Biochemist: How does a nanobody grip a surface where hydrophobic side chains lie among both acids and bases? The target is a bacterial YbhB/YbcL family Raf kinase inhibitor-like protein.

Its sequence is: MEEASVPSIELASPAFAGGEPIPPRYAKGNENLSPPLEWGMPPARTESFALVCDDPDAPGGTWVHWVIYNIPPDVRSLPEGMPRDAELGDGTRQGKNSWGHLGYDGPSPPSGTHRYYFKLYAVDGMLDLEPGATKKELLEMVEGHLLGRGELMGTYRK

The starting nanobody, numbered sequentially along its chain, is: QVQLQESGGGLVQAGGSLRLSCAASGRPLSFYAVGWFRQAPGKEREFVTAIRWDGSSTNYADSVKGRFTISRDNAKNTAYLQMNSLKPEDTAVYYCAGDIDIDEGEPSDWKYWGQGTQVTVSS

Predicted starting complex, target first:
């Protein structure tokens, strides 16, 4: 019995393997669609998921590309091209990325190859967090409720 | 809330070794990235090293690479800083820090802090 480890949730994309280039279709300069994502079995007490996409390699520090939360506990995937609405019909909410936009904006590195991390959090409740939250506001709420986490990294070069 | 407590500091001769511990209580340390920072007299607190929540990645300041090793034992709810080949310039108060997302960055980016442990390296 592994009592001391945070449960890890497999996070993957059918569009790219972990550590590999993110297809141009998901880049801000192209179609700018969110990539499709899928994940494995969460911890039993999971009541919602949150996900953040960010780039730690940006010149001014970590650049946030996507903030999405209150994803229902029975959801195991997000389709390509998620809408940008602040709140979706199933109760899913979206926050502001570093451009100040709701929803996903894709890679747009000014130079070189950057790493883009999709970070999944399984939490024990629906978060009392209004639509439009920042990554910082989301993670402050997630910390009190965290049950498990997962991560997928892809690269992009302009 | 997680509470962090450092231990293992003390006086050591140059070239010697020390192992610092950072024990967590209140929450599992495995929820957090762990960082070590230090503050010498008259200087600002500076980054030393950090380790991801799952132990999969570490990061070191250039001044300590090859001499210091961060590790974590989540079963014991404790992180460690092994300091080898110590130099007088390593003399400082050493702090451990924790944060759910950050595994590097400025001291102001880290949410939880221990109270510090003094390390003194004599020539």
């Amino acid at each position: 019995m592994e009592e001391a480890s945070v449960p890890s949730i497999e996070l993957a994309s059918p569009a790219f393997a972990g550590g590999e280039p993110i297809p141009p279709r998901y880049a801000k300069g192209n179609e700018n669609l969110s990539p499709p994502l899928e994940w494995g079995m969460p911890p039993a007490r999971t009541e919602s998921f949150a996900l953040v996409c960010d780039d730690p390699d940006a010149p001014g520090g970590t650049w946030v590309h996507w903030v999405i939360y209150n994803i229902p506990p029975d959801v195991r995937s997000l389709p390509e091209g998620m809408p940008r609405d602040a709140e979706l019909g199933d109760g899913t909410r979206q926050g502001k990325n570093s451009w100040g936009h709701l929803g996903y904006d894709g890679p747009s590195p000014p130079s070189g190859t950057h790493r883009y991390y999709f970070k999944l959090y399984a939490v024990d409740g629906m978060l009392d967090l209004e639509p439009g939250a920042t990554k910082k506001e989301l993670l402050e709420m997630v910390e009190g409720h965290l049950l498990g986490r997962g991560e997928l990294m892809g690269t992009y070069r302009k | 809330q997680v509470q962090l407590q450092e231990s293992g500091g003390g006086l050591v001769q140059a070239g010697g070794s020390l192992r610092l511990s950072c024990a967590a209580s209140g929450r599992p340390l495995s929820f957090y990235a762990v960082g070590w920072f230090r503050q010498a007299p008259g200087k600002e607190r500076e980054f030393v090293t950090a380790i991801r929540w799952d132990g999969s990645s570490t990061n070191y300041a250039d001044s300590v690479k090859g001499r210091f090793t961060i590790s974590r034992d989540n079963a014991k709810n404790t992180a460690y800083l092994q300091m080898n080949s110590l130099k007088p310039e390593d003399t400082a108060v050493y702090y451990c820090a924790g944060d759910i997302d950050i595994d590097e960055g400025e001291p102001s980016d880290w949410k939880y802090w221990g109270q510090g442990t003094q390390v003194t390296v004599s020539s």

Structural biologist: It has to cover nonpolar groups without stranding charges. All structures and binding effects here come from computation, not from experiment.

Biochemist: What does R27G do in the binder's CDR1?

Structural biologist: Predicted affinity hardly moves. Arg27 forms a salt bridge with target Glu143 and glycine makes no lasting contact, so that bridge seems dispensable. The starting design remains our template.

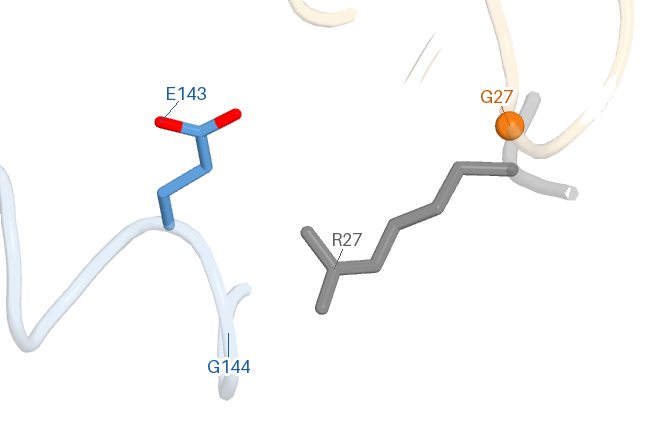
R27G near target Glu143 and Gly144, with the old side chain gray, the new orange and the target blue. Dashes in these pictures mark polar contacts in a single prediction; the text goes by what most predictions agree on, which may be fewer bonds.

Biochemist: And W53Q in CDR2, with D101Q and Y112N in CDR3?

Structural biologist: That design ranks far worse. In the template, Trp53 rests against target Arg149, Asp101 pairs with target Lys119 and Lys135, and Tyr112 hydrogen-bonds to target Glu143. The variant cannot be placed reliably, and no single substitution can be blamed.

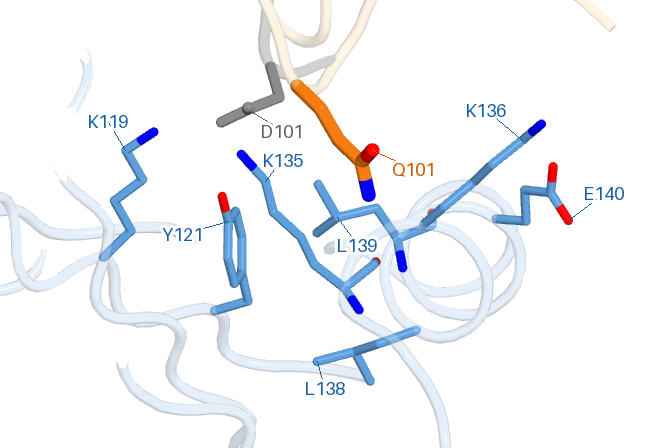
D101Q overlaid on the template's pose, near target Lys119, Lys135 and Leu139.

Biochemist: What about S30W and F31W in CDR1, plus I100D in CDR3?

Structural biologist: Predicted affinity falls sharply, with no trustworthy pose. Originally, Ser30 hydrogen-bonds to the backbone of target Ala4, Phe31 covers target Val6 and Leu146, and Ile100 lies against the target's helical Leu139 and Glu143. An aspartate there might repel Glu143, though the tryptophans confound that reading.

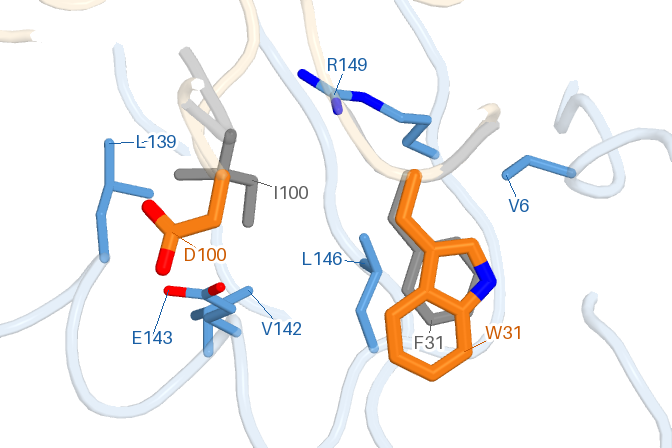
F31W and I100D overlaid on the template's pose, near target Val6, Leu139, Glu143 and Leu146.

Biochemist: F31D with W53K?

Structural biologist: The pair is expected to hurt badly, and its placement is uncertain. Plausibly, aspartate suits target Val6 and Leu146 poorly, while lysine brings a like charge to target Arg149.

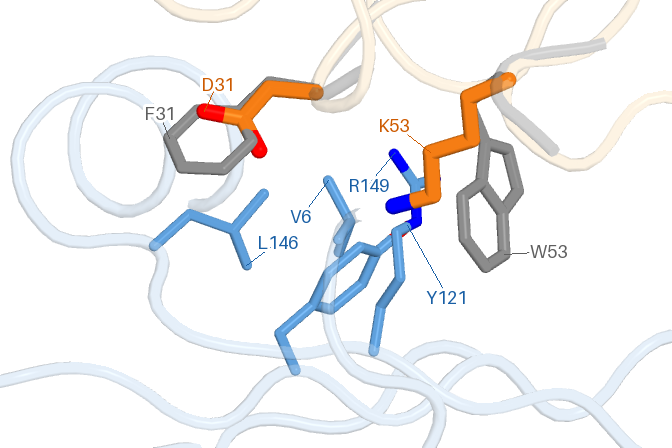
F31D and W53K overlaid on the template's pose, near target Val6, Leu146 and Arg149.

Biochemist: Y112K alone?

Structural biologist: It is predicted to strengthen binding, and this design becomes the template. Lysine only grazes target Glu143, which loses both the tyrosine's hydrogen bond and a salt bridge from binder Lys111. But the nanobody shifts: its Ile100 reaches target Val142, and its Asn74 hydrogen-bonds to the backbone of target Ala4. That repositioning may be the benefit.

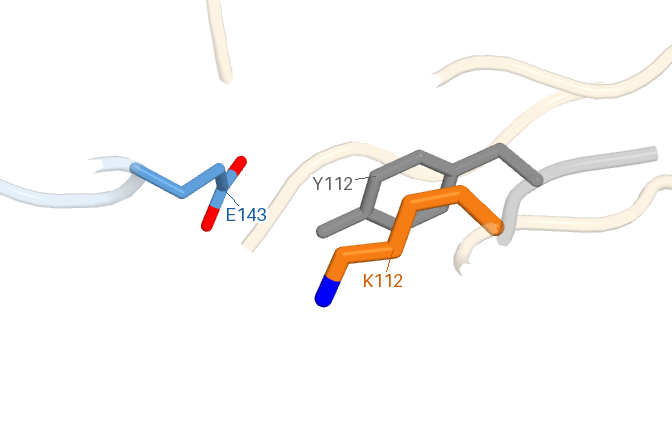
Y112K beside target Glu143.

Biochemist: How does I100D fare alongside K111N?

Structural biologist: It ranks much worse, without a dependable pose. Template Lys111 leans on target Lys136, and Ile100 nestles against target Leu139, Val142 and Glu143. Burying a carboxylate there is probably costly, although the two effects aren't separated.

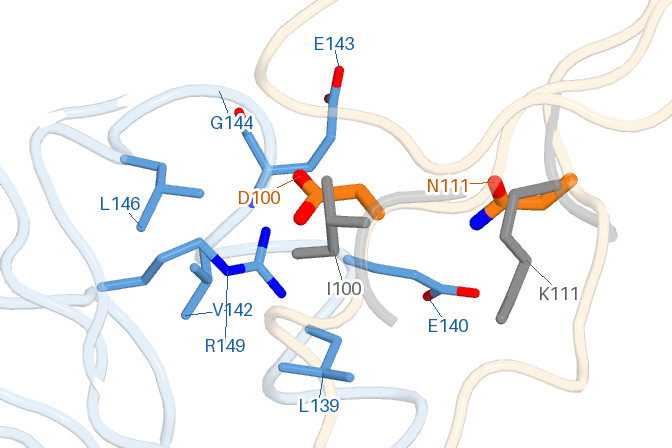
I100D and K111N overlaid on the template's pose, near target Leu139, Val142 and Glu143.

Biochemist: And S30N with I100F?

Structural biologist: This is expected to be a far weaker binder, with no clear docking geometry. Ser30 only brushes target Ala4 and Val6, whereas Ile100 sits against the helix. A phenyl ring may be too bulky there, but asparagine could contribute.

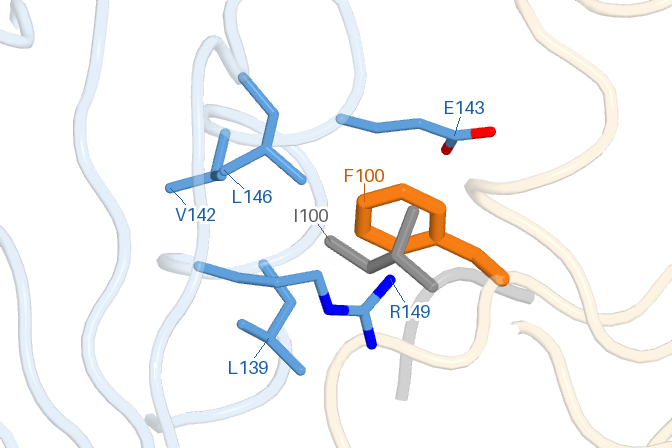
I100F near target Leu139, Val142 and Glu143.

Biochemist: What happens with D101N?

Structural biologist: It is predicted to weaken binding. Asparagine keeps the contact with target Leu139 but loses the salt bridges to Lys119 and Lys135, and binder Asn74 lets go of target Ala4. Pairing with those lysines apparently outweighs repulsion from the target's nearby Asp54.

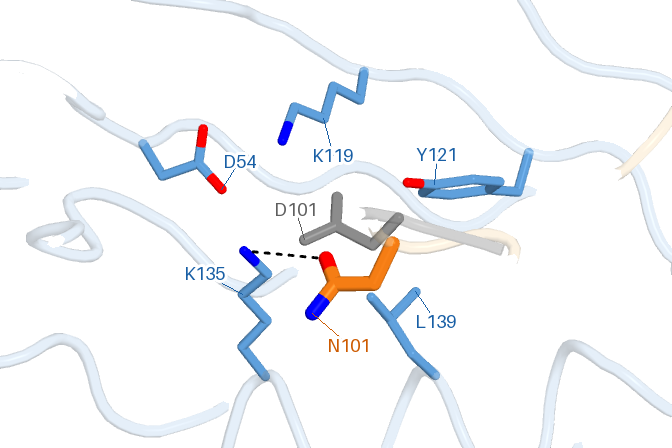
D101N among target Asp54, Lys119, Lys135 and Leu139.

Biochemist: F31Y together with I100E?

Structural biologist: Predicted affinity drops steeply, and the new contacts are unresolved. Phe31 lies against target Val6, Leu146 and Leu147, where a hydroxyl may be unwelcome. Glutamate would replace Ile100's hydrocarbon with an acid beside target Glu143.

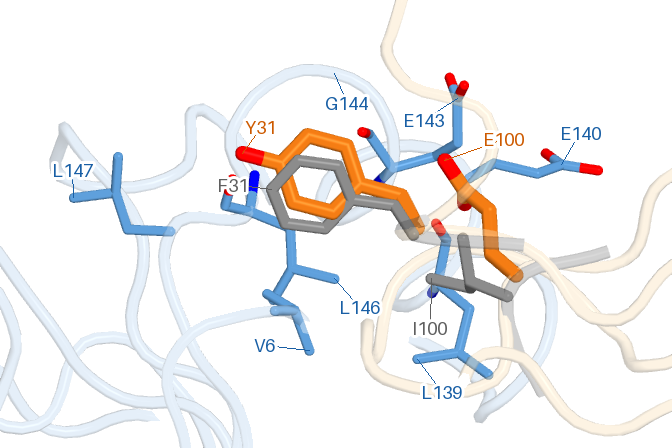
I100E and F31Y overlaid on the template's pose, near target Val6, Leu139, Glu143 and Leu146.

Biochemist: What of D109G, K111D and K112Y, all in CDR3?

Structural biologist: Together they rank far worse. Position 109 has no stable contact either way, and Asp111 gives up target Lys136. Tyr112 settles back on target Glu143, while the binder loses Ile100's contact with Val142 and the hydrogen bonds from Arg27 and Asn74 to the target backbone. This looks partly like Y112K undone.

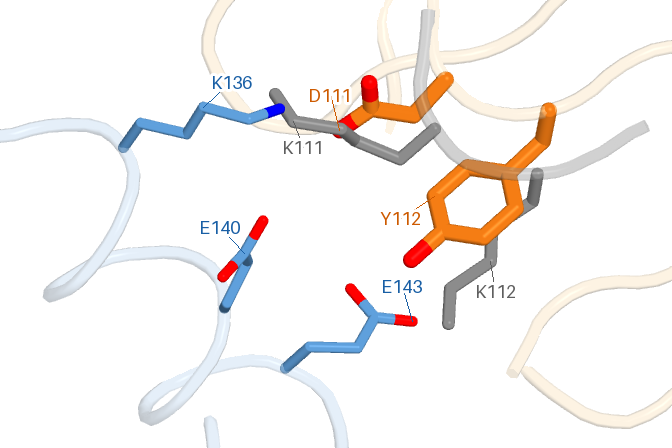
K111D and K112Y near target Lys136, Glu140 and Glu143.

Biochemist: E106N and K111N, in the same loop?

Structural biologist: Predicted affinity rises, and both enter the template. Neither asparagine holds on to the target, and the contacts don't explain the gain. Removing Lys111 from beside target Lys136 might ease repulsion, but that is conjecture.

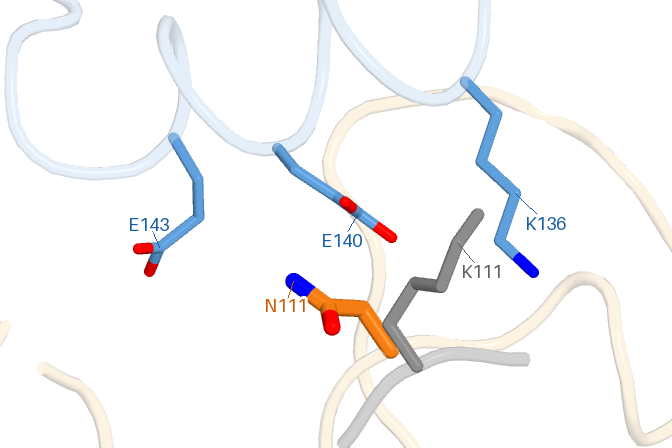
K111N near target Lys136, Glu140 and Glu143.

Biochemist: F31I by itself?

Structural biologist: It ranks about the same, so the template keeps phenylalanine. Isoleucine preserves the packing against target Val6 and Leu146 and the backbone hydrogen bond to Arg149, and also touches Glu143. Elsewhere, binder Glu104 gains a salt bridge to target Arg115, while binder Arg27 loses a hydrogen bond to target Gly144. The aromatic ring appears unnecessary.

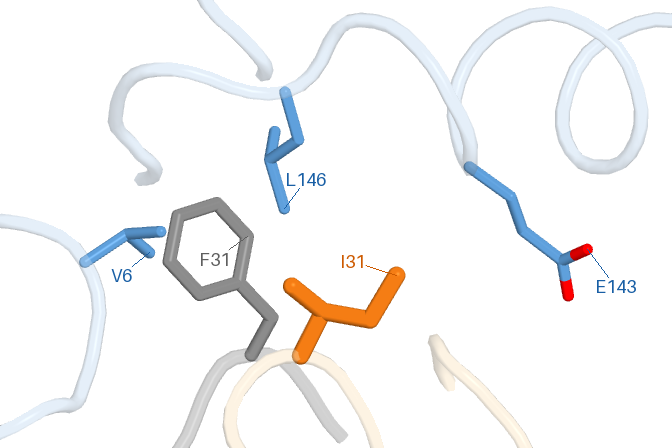
F31I against target Val6, Glu143 and Leu146.

Biochemist: How about W53E with I102Y?

Structural biologist: They are expected to hurt. Glu53 adds a salt bridge to target Arg149, and Tyr102 skims target Lys119 where isoleucine had no regular partner. An ion pair may not repay losing tryptophan's broad face, though the tyrosine could also be responsible.

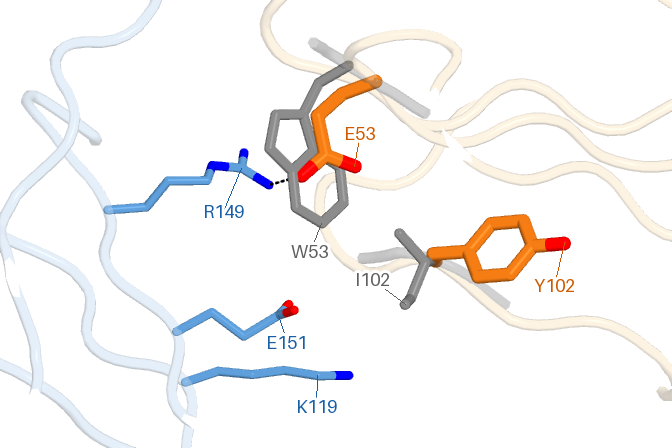
W53E and I102Y near target Lys119, Arg149 and Glu151.

Biochemist: And S30W, F31I and I102P?

Structural biologist: That design is expected to be a stronger binder and becomes the template. Where serine made only glancing contact, Trp30 spreads over target Val6, Pro7, Leu146, Leu147 and Arg149. Ile31 retains Leu146 and the backbone bond but leaves Val6, and Pro102 makes no persistent contact. The pose shifts, and binder Asp103 hydrogen-bonds to the backbone of target Thr62, while binder Arg27 and Asp101 part from Gly144 and Leu139, respectively. Tryptophan's burial is an attractive explanation, but it isn't isolated.

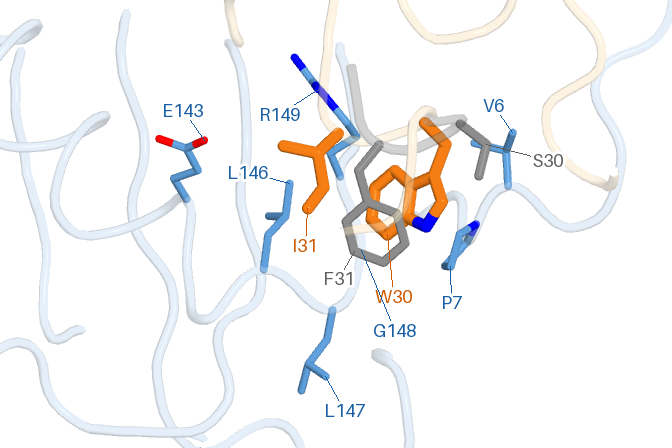
S30W and F31I near target Val6, Pro7, Leu146, Leu147 and Arg149.

Biochemist: D101F with D103S?

Structural biologist: They are predicted to weaken binding greatly. Phe101 lies against target Lys119, Tyr121, Arg149 and Glu151, and Ser103 trades the Thr62 hydrogen bond for bonds to target Asp54 and Lys119. However, Asp101's salt bridges vanish, and in the shifted pose Trp30 leaves target Pro7, Leu146 and Leu147. The new contacts seemingly cannot compensate.

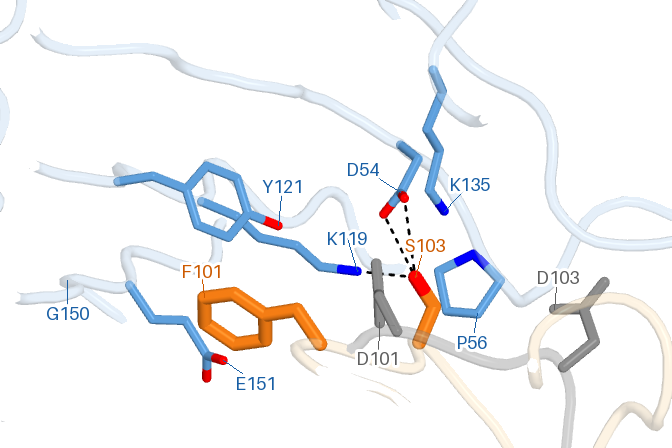
D101F and D103S near target Asp54, Lys119, Tyr121 and Lys135.

Biochemist: What does the reversion N106E do?

Structural biologist: Predicted affinity is essentially unchanged, and the template stands. Neither residue engages the target consistently, though binder Ala75 now meets target Ala4. This hints that K111N mattered more in the earlier pair, albeit in a different background.

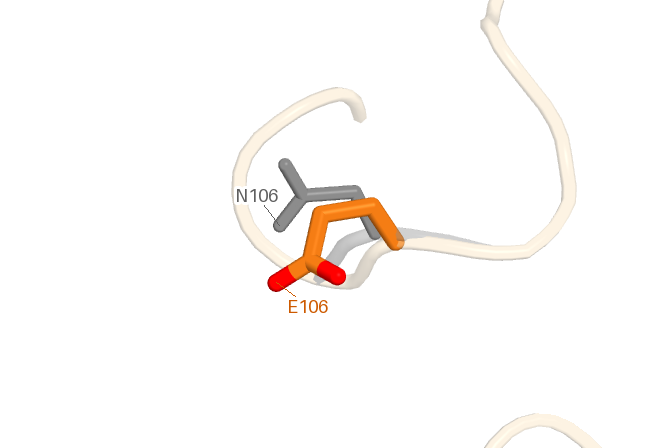
N106E, with no target residue close enough to draw.

Biochemist: Which design is best overall?

Structural biologist: The one carrying S30W, F31I, I102P, E106N, K111N and Y112K. It ranks far better than the start, with moderate confidence in its modelled interface.

Its sequence is: QVQLQESGGGLVQAGGSLRLSCAASGRPLWIYAVGWFRQAPGKEREFVTAIRWDGSSTNYADSVKGRFTISRDNAKNTAYLQMNSLKPEDTAVYYCAGDIDPDEGNPSDWNKWGQGTQVTVSS

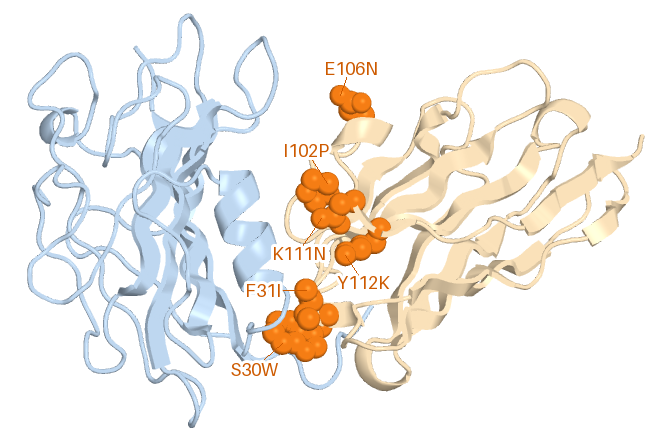
The final complex, with the target pale blue, the binder pale orange and side chains that differ from the start as orange spheres.

Biochemist: So what does this target want from a binder?

Structural biologist: The predictions favor hydrophobic packing flanked by matched charges. Binder Trp30 and a nonpolar residue at 31 cover the target patch around Val6 and Leu146, while Ile100 fits against target Tyr121, Leu139, Val142 and Glu143. Positions 31 and 100 also make backbone hydrogen bonds to target Arg149. Position 101 needs a carboxylate for target Lys119 and Lys135, a preference that D101N isolates.

Around these, binder Trp53 covers target Val6 and Arg149, and Arg52 pairs with target Glu151. Binder Arg27, Tyr32 and, in the final pose, Lys112 engage target Glu143, though Arg27 looks optional in the starting design.

The predictions argue against neutralizing Asp101 or keeping tyrosine at 112. They also disfavor acids at 31, 53 or 100 and phenylalanine at 100, although those warnings rest on combined substitutions.